# Design review of a minibinder against a DUF3006 domain-containing protein

Target, a DUF3006 domain-containing protein: MSMIVLDRFEGNFAVVEIDGETVNVEINLVMDDVKEGDVLKIVEGFYYRDEEATSNRKKYMEDRFKDLWED

Starting binder: DEVEKLLYLISKTSDKEKILDLAEKILKIYKEPVKEAVKNGTVDKEDILEGIEEIEEKLLELFKNGGYSDIKFIIDKYKKNINKILQ

Backbone model:
């Protein structure tokens, strides 16, 4: 239900955005392959890339920019 | 470079008004070469700057709902399209 987005890394923390609010998560709880802009899912206390949600959000953002630019 | 410094500052704050100020500066930096190109005739569309200005306003509104990663993604797309104009 709530969407979790990795916003950036700061030292020993991953800064995530949960429904528009920022939360600092210890970087050791985030999988090594997660990158800025990825949508995350929580499994047993660890943050994994949600591949489908990440792809959908990236496409949504690309389409929004394209629509804005073209008109 | 100056854009990288501005992006860094955006990544260090959660103050939305400051984020928007910094993002606006980045957009203006990328627009400057288009202004030069119109001035020297390399780009001969008189209303292209007006169109870019409208896009800038829409982008700043979009930035109100995004975090650093969203803003960076959009700025990268804006830069790419600006560069296409200059080619």
């Amino acid at each position: 239900m709530s969407m979790i987005v990795l916003d950036r890394f700061e030292g020993n923390f991953a800064v995530v955005e949960i429904d528009g609010e920022t939360v600092n998560v210890e970087i050791n709880l985030v999988m090594d392959d997660v990158k800025e802009g990825d949508v995350l899912k929580i499994v047993e206390g660890f943050y994994y890339r949600d591949e489908e949600a990440t792809s959908n959000r990236k496409k949504y953002m690309e389409d929004r920019f394209k629509d804005l630019w073209e008109d | 470079d100056e854009v990288e410094k501005l992006l860094y500052l955006i990544s260090k704050t959660s103050d939305k008004e400051k984020i928007l100020d910094l993002a606006e500066k980045i957009l203006k930096i990328y627009k400057e070469p288009v202004k030069e190109a119109v001035k020297n005739g390399t780009v001969d569309k008189e209303d292209i700057l007006e169109g870019i200005e409208e896009i800038e306003e829409k982008l700043l509104e979009l930035f109100k709902n995004g975090g650093y990663s969203d803003i960076k993604f959009i700025i990268d797309k804006y830069k790419k399209n600006i560069n296409k104009i200059l080619q």

All structures and binding effects described here were computed, and none were measured.

Trial 1. The swaps K28L and Y78F made a design far superior to the start by the score, and it became the running best. On binder helix 2, Lys28 had made no lasting contact, whereas Leu28 lay against target Asp67 and Leu68. On helix 4, Tyr78 had touched target Phe65 and Trp69, while Phe78 met Leu68. The binder shifted, giving up contacts from Ser11 and Lys12 as its Lys16 formed a salt bridge with target Glu17. A more nonpolar surface around target Leu68 may have favored this placement, though neither swap was tested alone.

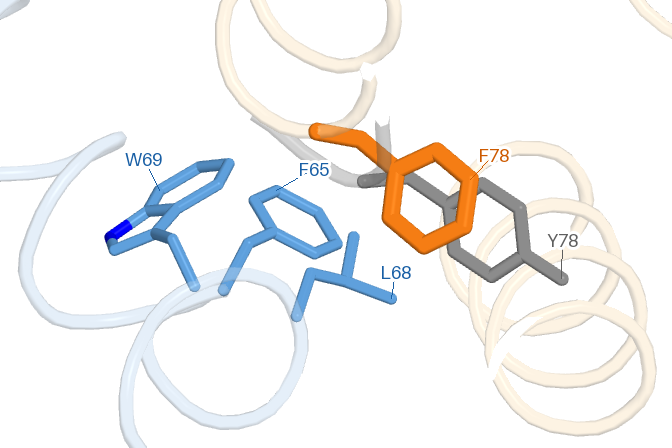
Y78F is shown with target Phe65, Leu68 and Trp69, with the old side chain gray, the new one orange and target residues blue. Here and below, any dashes link polar atoms that lie close in one sampled model; the discussion ignores those that don't recur across predictions.

Trial 2. With L20M and S69P, the design was inferior by the score to the running best. Met20 on helix 2 touched target Phe65, as Leu20 had. On helix 4, Ser69 had hydrogen-bonded to target Asp7, but Pro69 only rested against Asp7 and Gly37. Proline has neither a hydroxyl nor a backbone NH to donate, so the missing bond was a plausible cost.

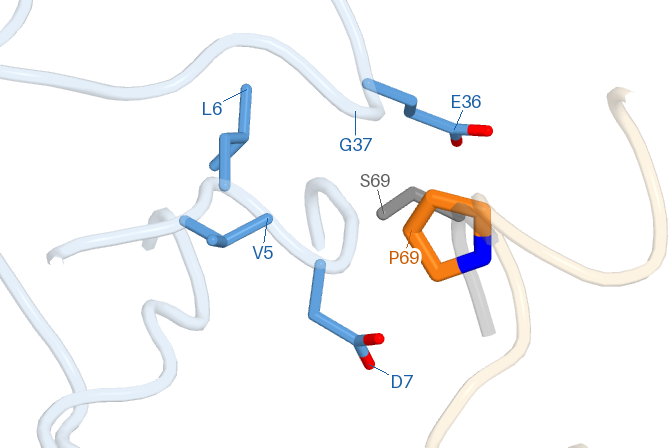
S69P is shown with target Val5, Leu6, Asp7, Glu36 and Gly37.

Trial 3. Pairing E17M with L28K left the score about level, and the running best stayed. Binder Glu17 on helix 2 had held target Arg64 through a salt bridge and a backbone hydrogen bond, while Met17 merely grazed target Tyr60. The restored Lys28 only brushed target Leu68. A new salt bridge from binder Glu24 to target Arg64 may have offset these losses.

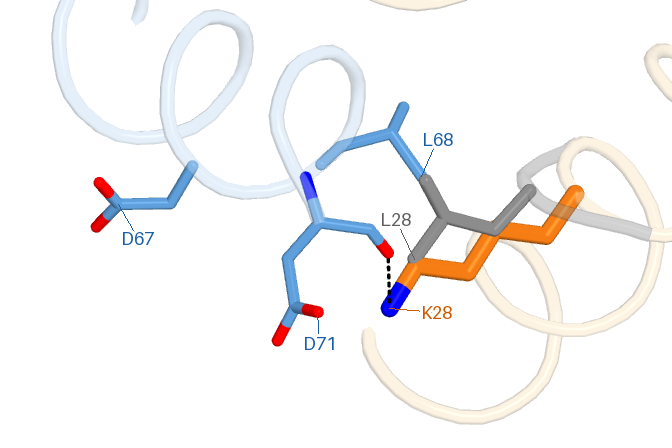
L28K appears beside target Asp67, Leu68 and Asp71.

Trial 4. S69K and I74F, both on helix 4, proved far inferior by the score. Lys69 bonded to target Asp7 through its backbone but lacked the serine hydroxyl. Phe74 touched target Met61 and Phe65, like Ile74, and also reached Arg64. The binder moved, and its Leu20 and Glu24 came off target Phe65. The larger ring may have pushed helix 2 aside, although the lysine could have contributed.

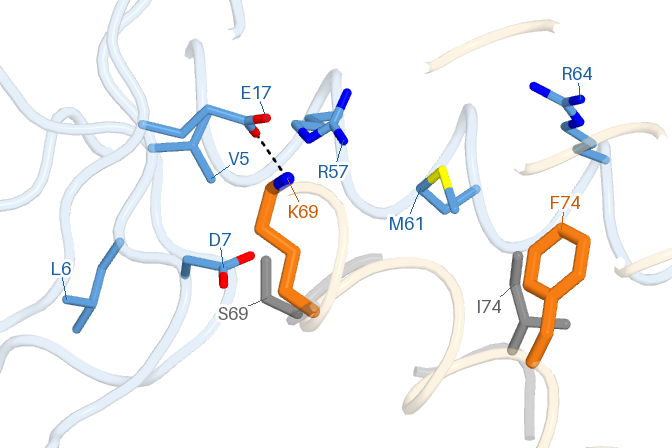
S69K and I74F are drawn with target residues including Asp7, Arg57, Met61 and Arg64.

Trial 5. By the score, L27F with K31R on helix 2 was inferior to the running best. Phe27 kept the leucine's contact with target Leu68. Lys31 had lain against that residue while hydrogen-bonding to the backbone of target Asp67 and Glu70, but Arg31 kept only the Asp67 bond. Binder Phe78 also lost target Leu68, suggesting that the bulkier pair fitted less well around it.

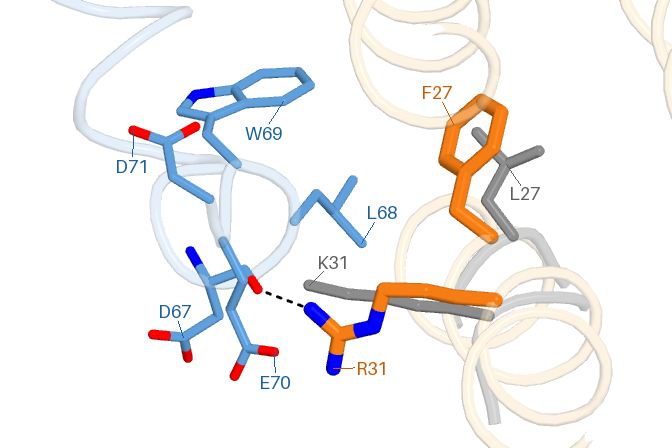
K31R and L27F are shown with target Asp67 through Asp71.

Trial 6. K31R returned alongside N81Y, and the result was far inferior by the score. This time Arg31 kept both bonds to the target backbone, though it again lacked the lysine's contact with target Leu68. On helix 4, Asn81 had rested on target Trp69, whereas Tyr81 found no stable partner. The binder changed position, and new contacts from its Lys35 to target Trp69 and Asp71 apparently did not compensate.

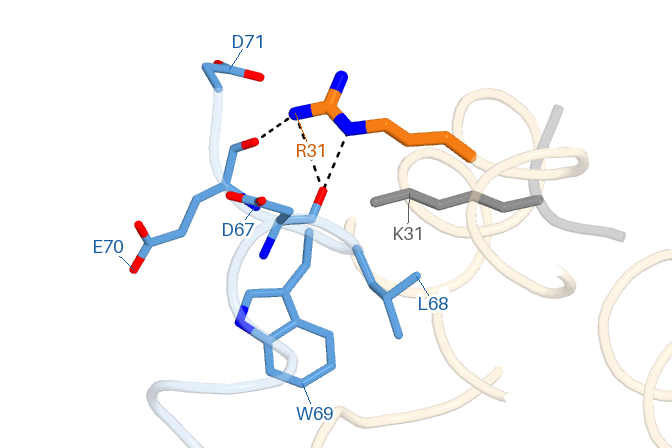
K31R appears with target Asp67, Leu68, Trp69, Glu70 and Asp71.

Trial 7. The score was essentially unchanged by K35A and S69W, which were not carried forward. Neither Lys35 nor Ala35 on helix 2 engaged the target consistently. Trp69 bonded to target Asp7 through its own backbone, spread over Glu36 and Gly37, and hydrogen-bonded to the Glu36 backbone. The site seemed to have room for a large ring, but the added contact brought no predicted gain.

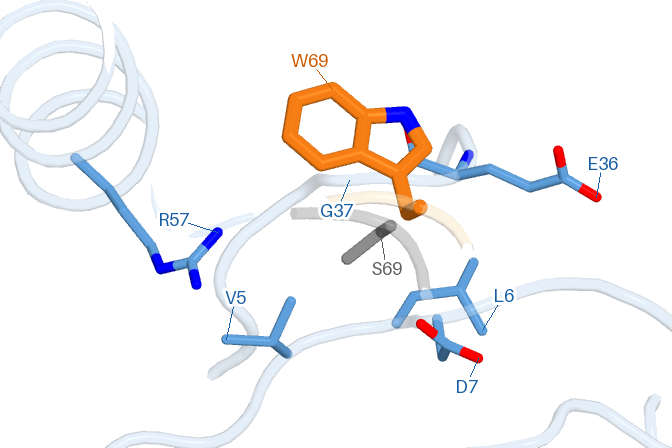
S69W is drawn with target residues including Asp7, Glu36, Gly37 and Arg57.

Trial 8. L20I and G67N gave a design inferior by the score. Ile20 still touched target Phe65, and Asn67 preserved the loop glycine's backbone bond to target Glu17, so the direct contacts did not explain the decline. Elsewhere, binder Glu17 lost its backbone bond to target Arg64. Branching near the helix backbone or reduced loop flexibility might have been responsible.

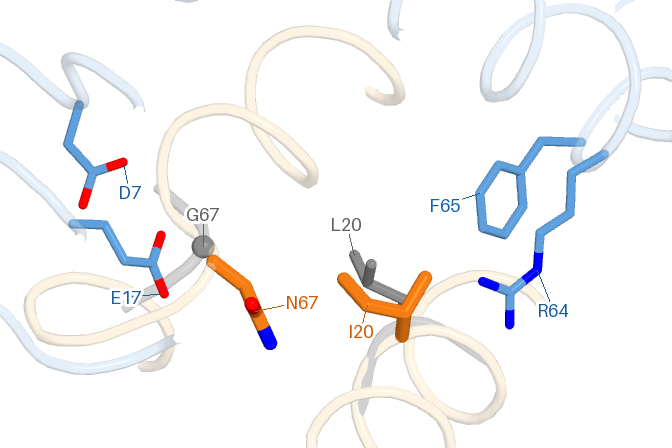
G67N and L20I are shown with target Asp7, Glu17, Arg64 and Phe65.

Trial 9. A design carrying K31L and V43P roughly matched the running best by the score and was set aside. Leu31 stayed against target Leu68 but could not make the lysine's hydrogen bonds. Loop position 43 had no lasting target contact as valine or proline. Since both Arg31 variants had lost the Leu68 contact, nonpolar packing may have mattered more here than hydrogen bonding.

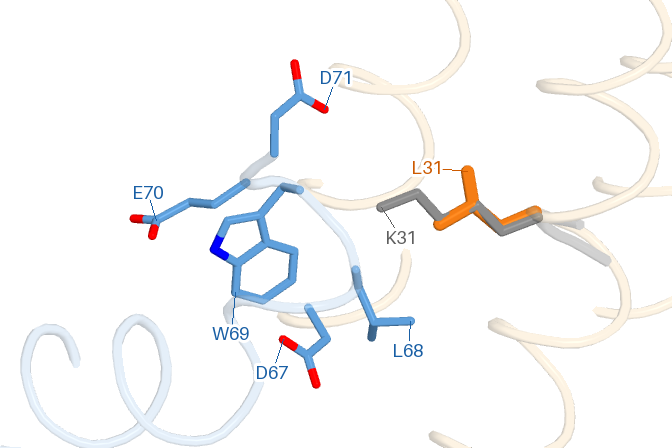
K31L appears alongside target Asp67 through Asp71.

Trial 10. The helix 4 swaps I74Y and N81V were far inferior by the score. Ile74 had sat against target Met61 and Phe65, and Asn81 against target Trp69. The variant could not be placed reliably, so its contacts were unknown. As in trial 4, an aromatic ring at binder position 74 may have been too large, but in both cases a second swap clouded the cause.

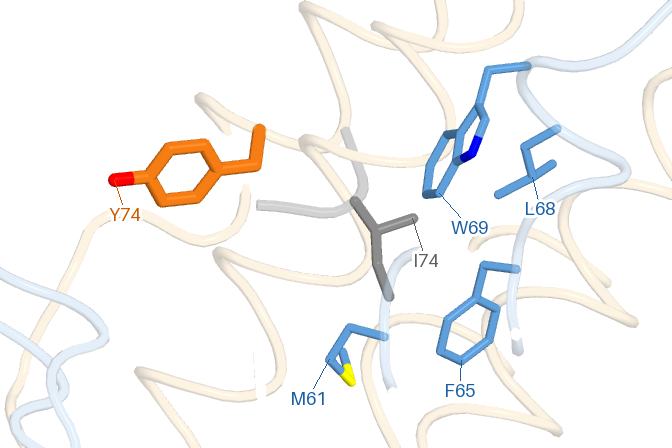
I74Y is shown with target Met61, Phe65, Leu68 and Trp69, with the variant overlaid on the earlier design's pose.

Trial 11. Combining K64D with F73V was inferior by the score. In the binder loop, Asp64 retained the backbone bond to target Arg8. On helix 4, Phe73 had covered target Lys58, Met61 and Glu62, while the shorter Val73 held none of them. Losing that broad surface was the likelier cost, despite a new salt bridge between binder Lys77 and target Glu62.

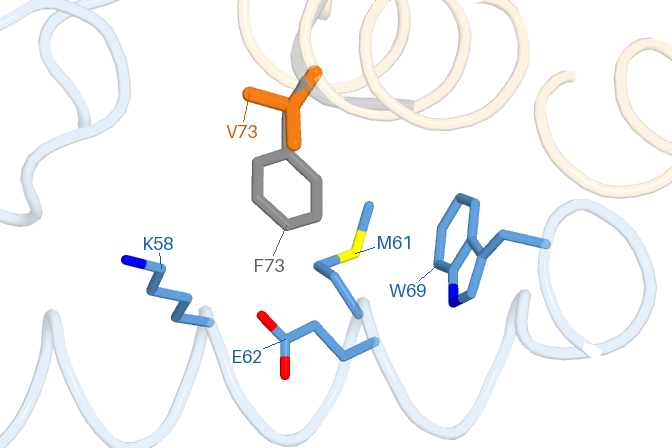
F73V is drawn with target Lys58, Met61, Glu62 and Trp69.

Trial 12. E24K and L28K on helix 2 left the design far inferior by the score. Glu24 had touched target Phe65 and Leu68, and Leu28 target Asp67 and Leu68, but neither lysine held a contact. The binder shifted and regained some starting contacts, including that of Ile55 with target Trp69. Because L28K had been tolerated in trial 3, E24K or the combination was the probable cause, even though Glu24 had sat near the like charge of target Asp67.

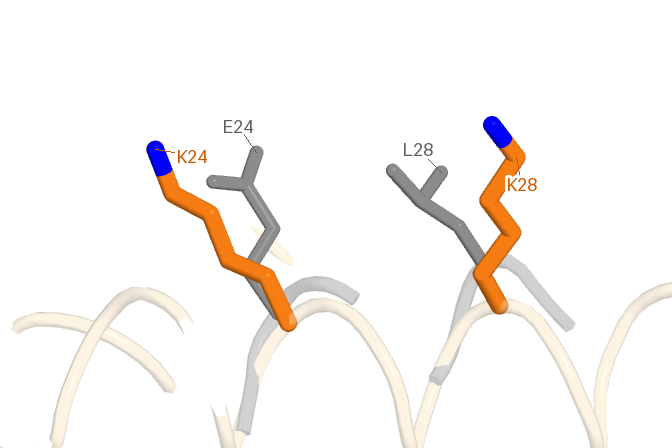
E24K and L28K are shown with the old binder overlaid on the new pose and no target residue near enough to draw.

Trial 13. L28Q with K64E was neither superior nor inferior by the score, so the running best remained. Gln28 kept the contact with target Leu68 but not Asp67, and Glu64 preserved the backbone bond to target Arg8. A main-chain bond can survive a reversal of side-chain charge, which probably explained the tolerance in the loop. Leucine again appeared dispensable at binder position 28.

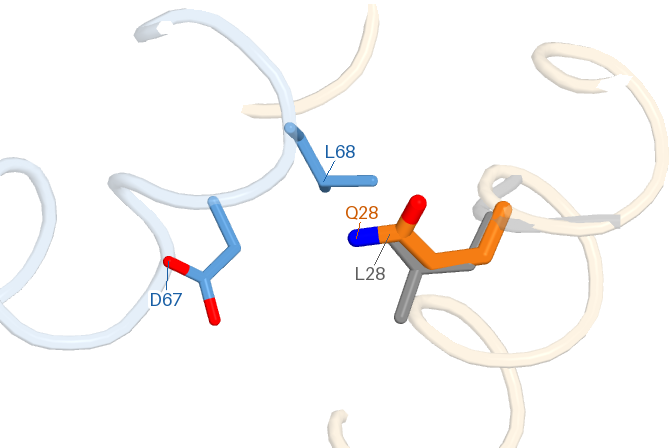
L28Q appears beside target Asp67 and Leu68.

Trial 14. Y68Q and N81R on helix 4 were superior by the score, and both entered the running best. Tyr68 had leaned on target Asp7 and Arg8, while Gln68 kept the Arg8 contact and made a backbone hydrogen bond to Asp7. Like Asn81, Arg81 touched target Trp69, but it also bonded to that residue's backbone and formed a salt bridge with target Asp71. Binder Lys72 gained a salt bridge with target Glu36. Arginine's reach and charge plausibly suited the target's acidic tail, though the swaps were not separated.

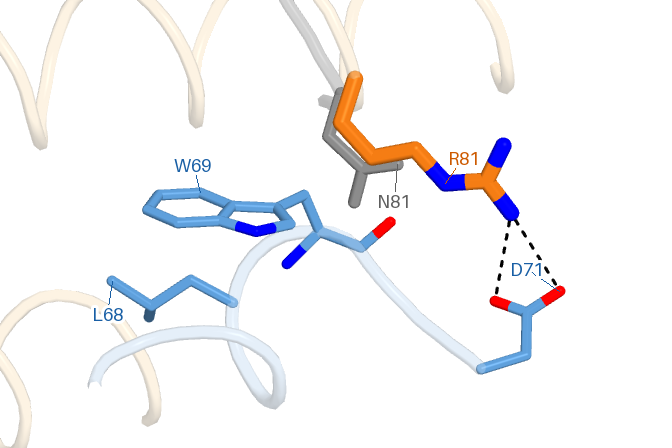
N81R is shown with target Leu68, Trp69 and Asp71.

Trial 15. Against the new running best, E24H with D70E was far inferior by the score. Glu24 had lain on target Phe65 and Leu68, while Asp70 on helix 4 had paired with target Arg57 and touched Met61. No dependable placement emerged for the variant, leaving no new contacts to interpret. As in trial 12, a large decline accompanied the replacement of binder Glu24.

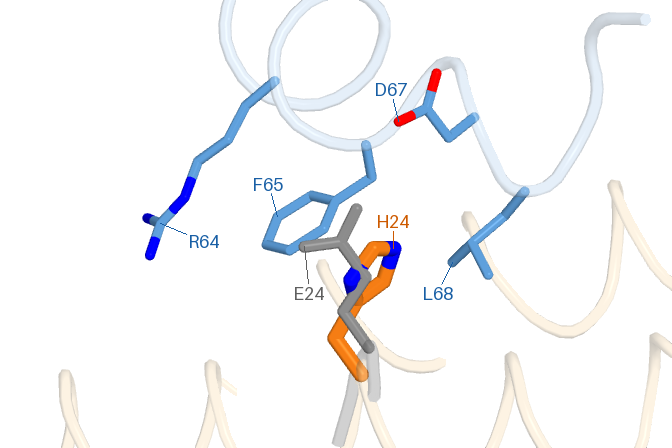
E24H is drawn with target Arg64, Phe65, Asp67 and Leu68, with the variant overlaid on the earlier design's pose.

Trial 16. E32K and N65D made little difference to the score and were not kept. Position 32 on helix 2 had no regular target partner with either charge. In the loop, Asn65 had only skimmed target Thr22, whereas Asp65 made a backbone hydrogen bond to it. That bond may have been too peripheral to affect predicted binding.

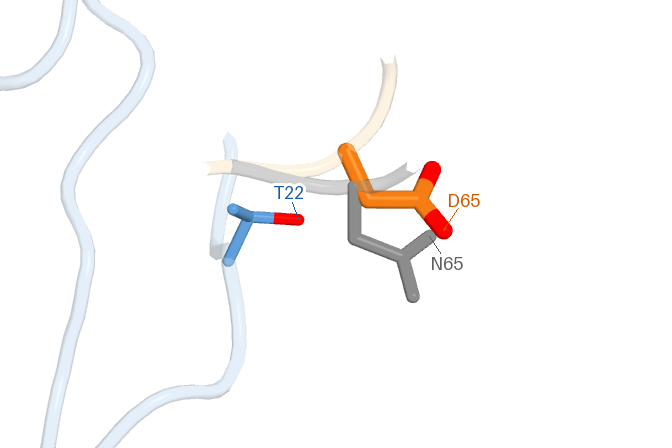
N65D appears beside target Thr22.

Trial 17. With E17Q and D70E, the design was about equal by the score, and the running best stood. Binder Gln17 kept the backbone bond to target Arg64 and replaced the salt bridge with a hydrogen bond. Binder Glu70 still paired with target Arg57 and touched Met61, but approached the negative charges of target Asp7 and Glu17. The tolerance of D70E here pointed to E24H as the likelier problem in trial 15.

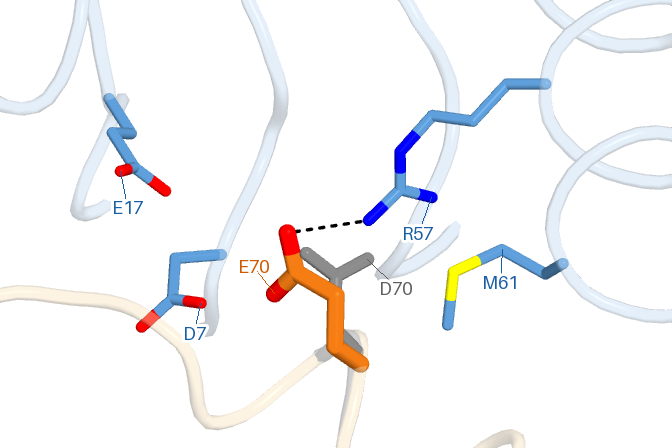
D70E is shown with target Asp7, Glu17, Arg57 and Met61.

The best design overall came from trial 14. It carried K28L, Y68Q, Y78F and N81R, had a confidently predicted interface, and was far superior to the start by the score.

Final binder: DEVEKLLYLISKTSDKEKILDLAEKILLIYKEPVKEAVKNGTVDKEDILEGIEEIEEKLLELFKNGGQSDIKFIIDKFKKRINKILQ

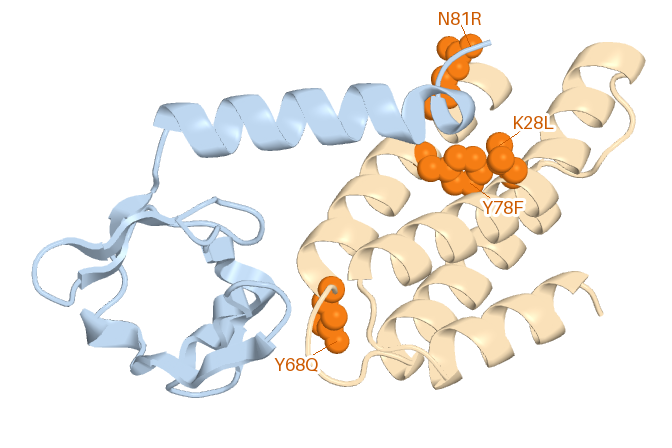
The whole final complex is shown with the target pale blue, the binder pale orange and side chains that differ from the start as orange spheres.

The predictions favored a binder whose helices 2 and 4 covered target Met61, Phe65, Leu68 and Trp69. That surface used leucines at binder positions 20 and 27, phenylalanines at 73 and 78, and a compact isoleucine at 74. Glutamate appeared important at 24 despite the nearby negative charge, and position 31 accepted lysine or leucine, both of which reached target Leu68.

Around this core, the predictions favored complementary polar groups. Binder Glu17 and Asp21 paired with target Arg64, an acid at binder position 70 with target Arg57, and binder Lys16, Lys72 and Arg81 with target Glu17, Glu36 and Asp71, respectively. The backbone of binder residues 67 to 69 hydrogen-bonded to target Asp7. Binder positions 17, 28 and 64 tolerated some variety.

Because every trial paired its swaps, preferences at single positions remained inferences. With that limit, the predictions favored keeping binder Glu24, Gly67 and the ring of Phe73, and avoiding aromatic residues at 74, proline at 69, arginine at 31 and tyrosine at 81.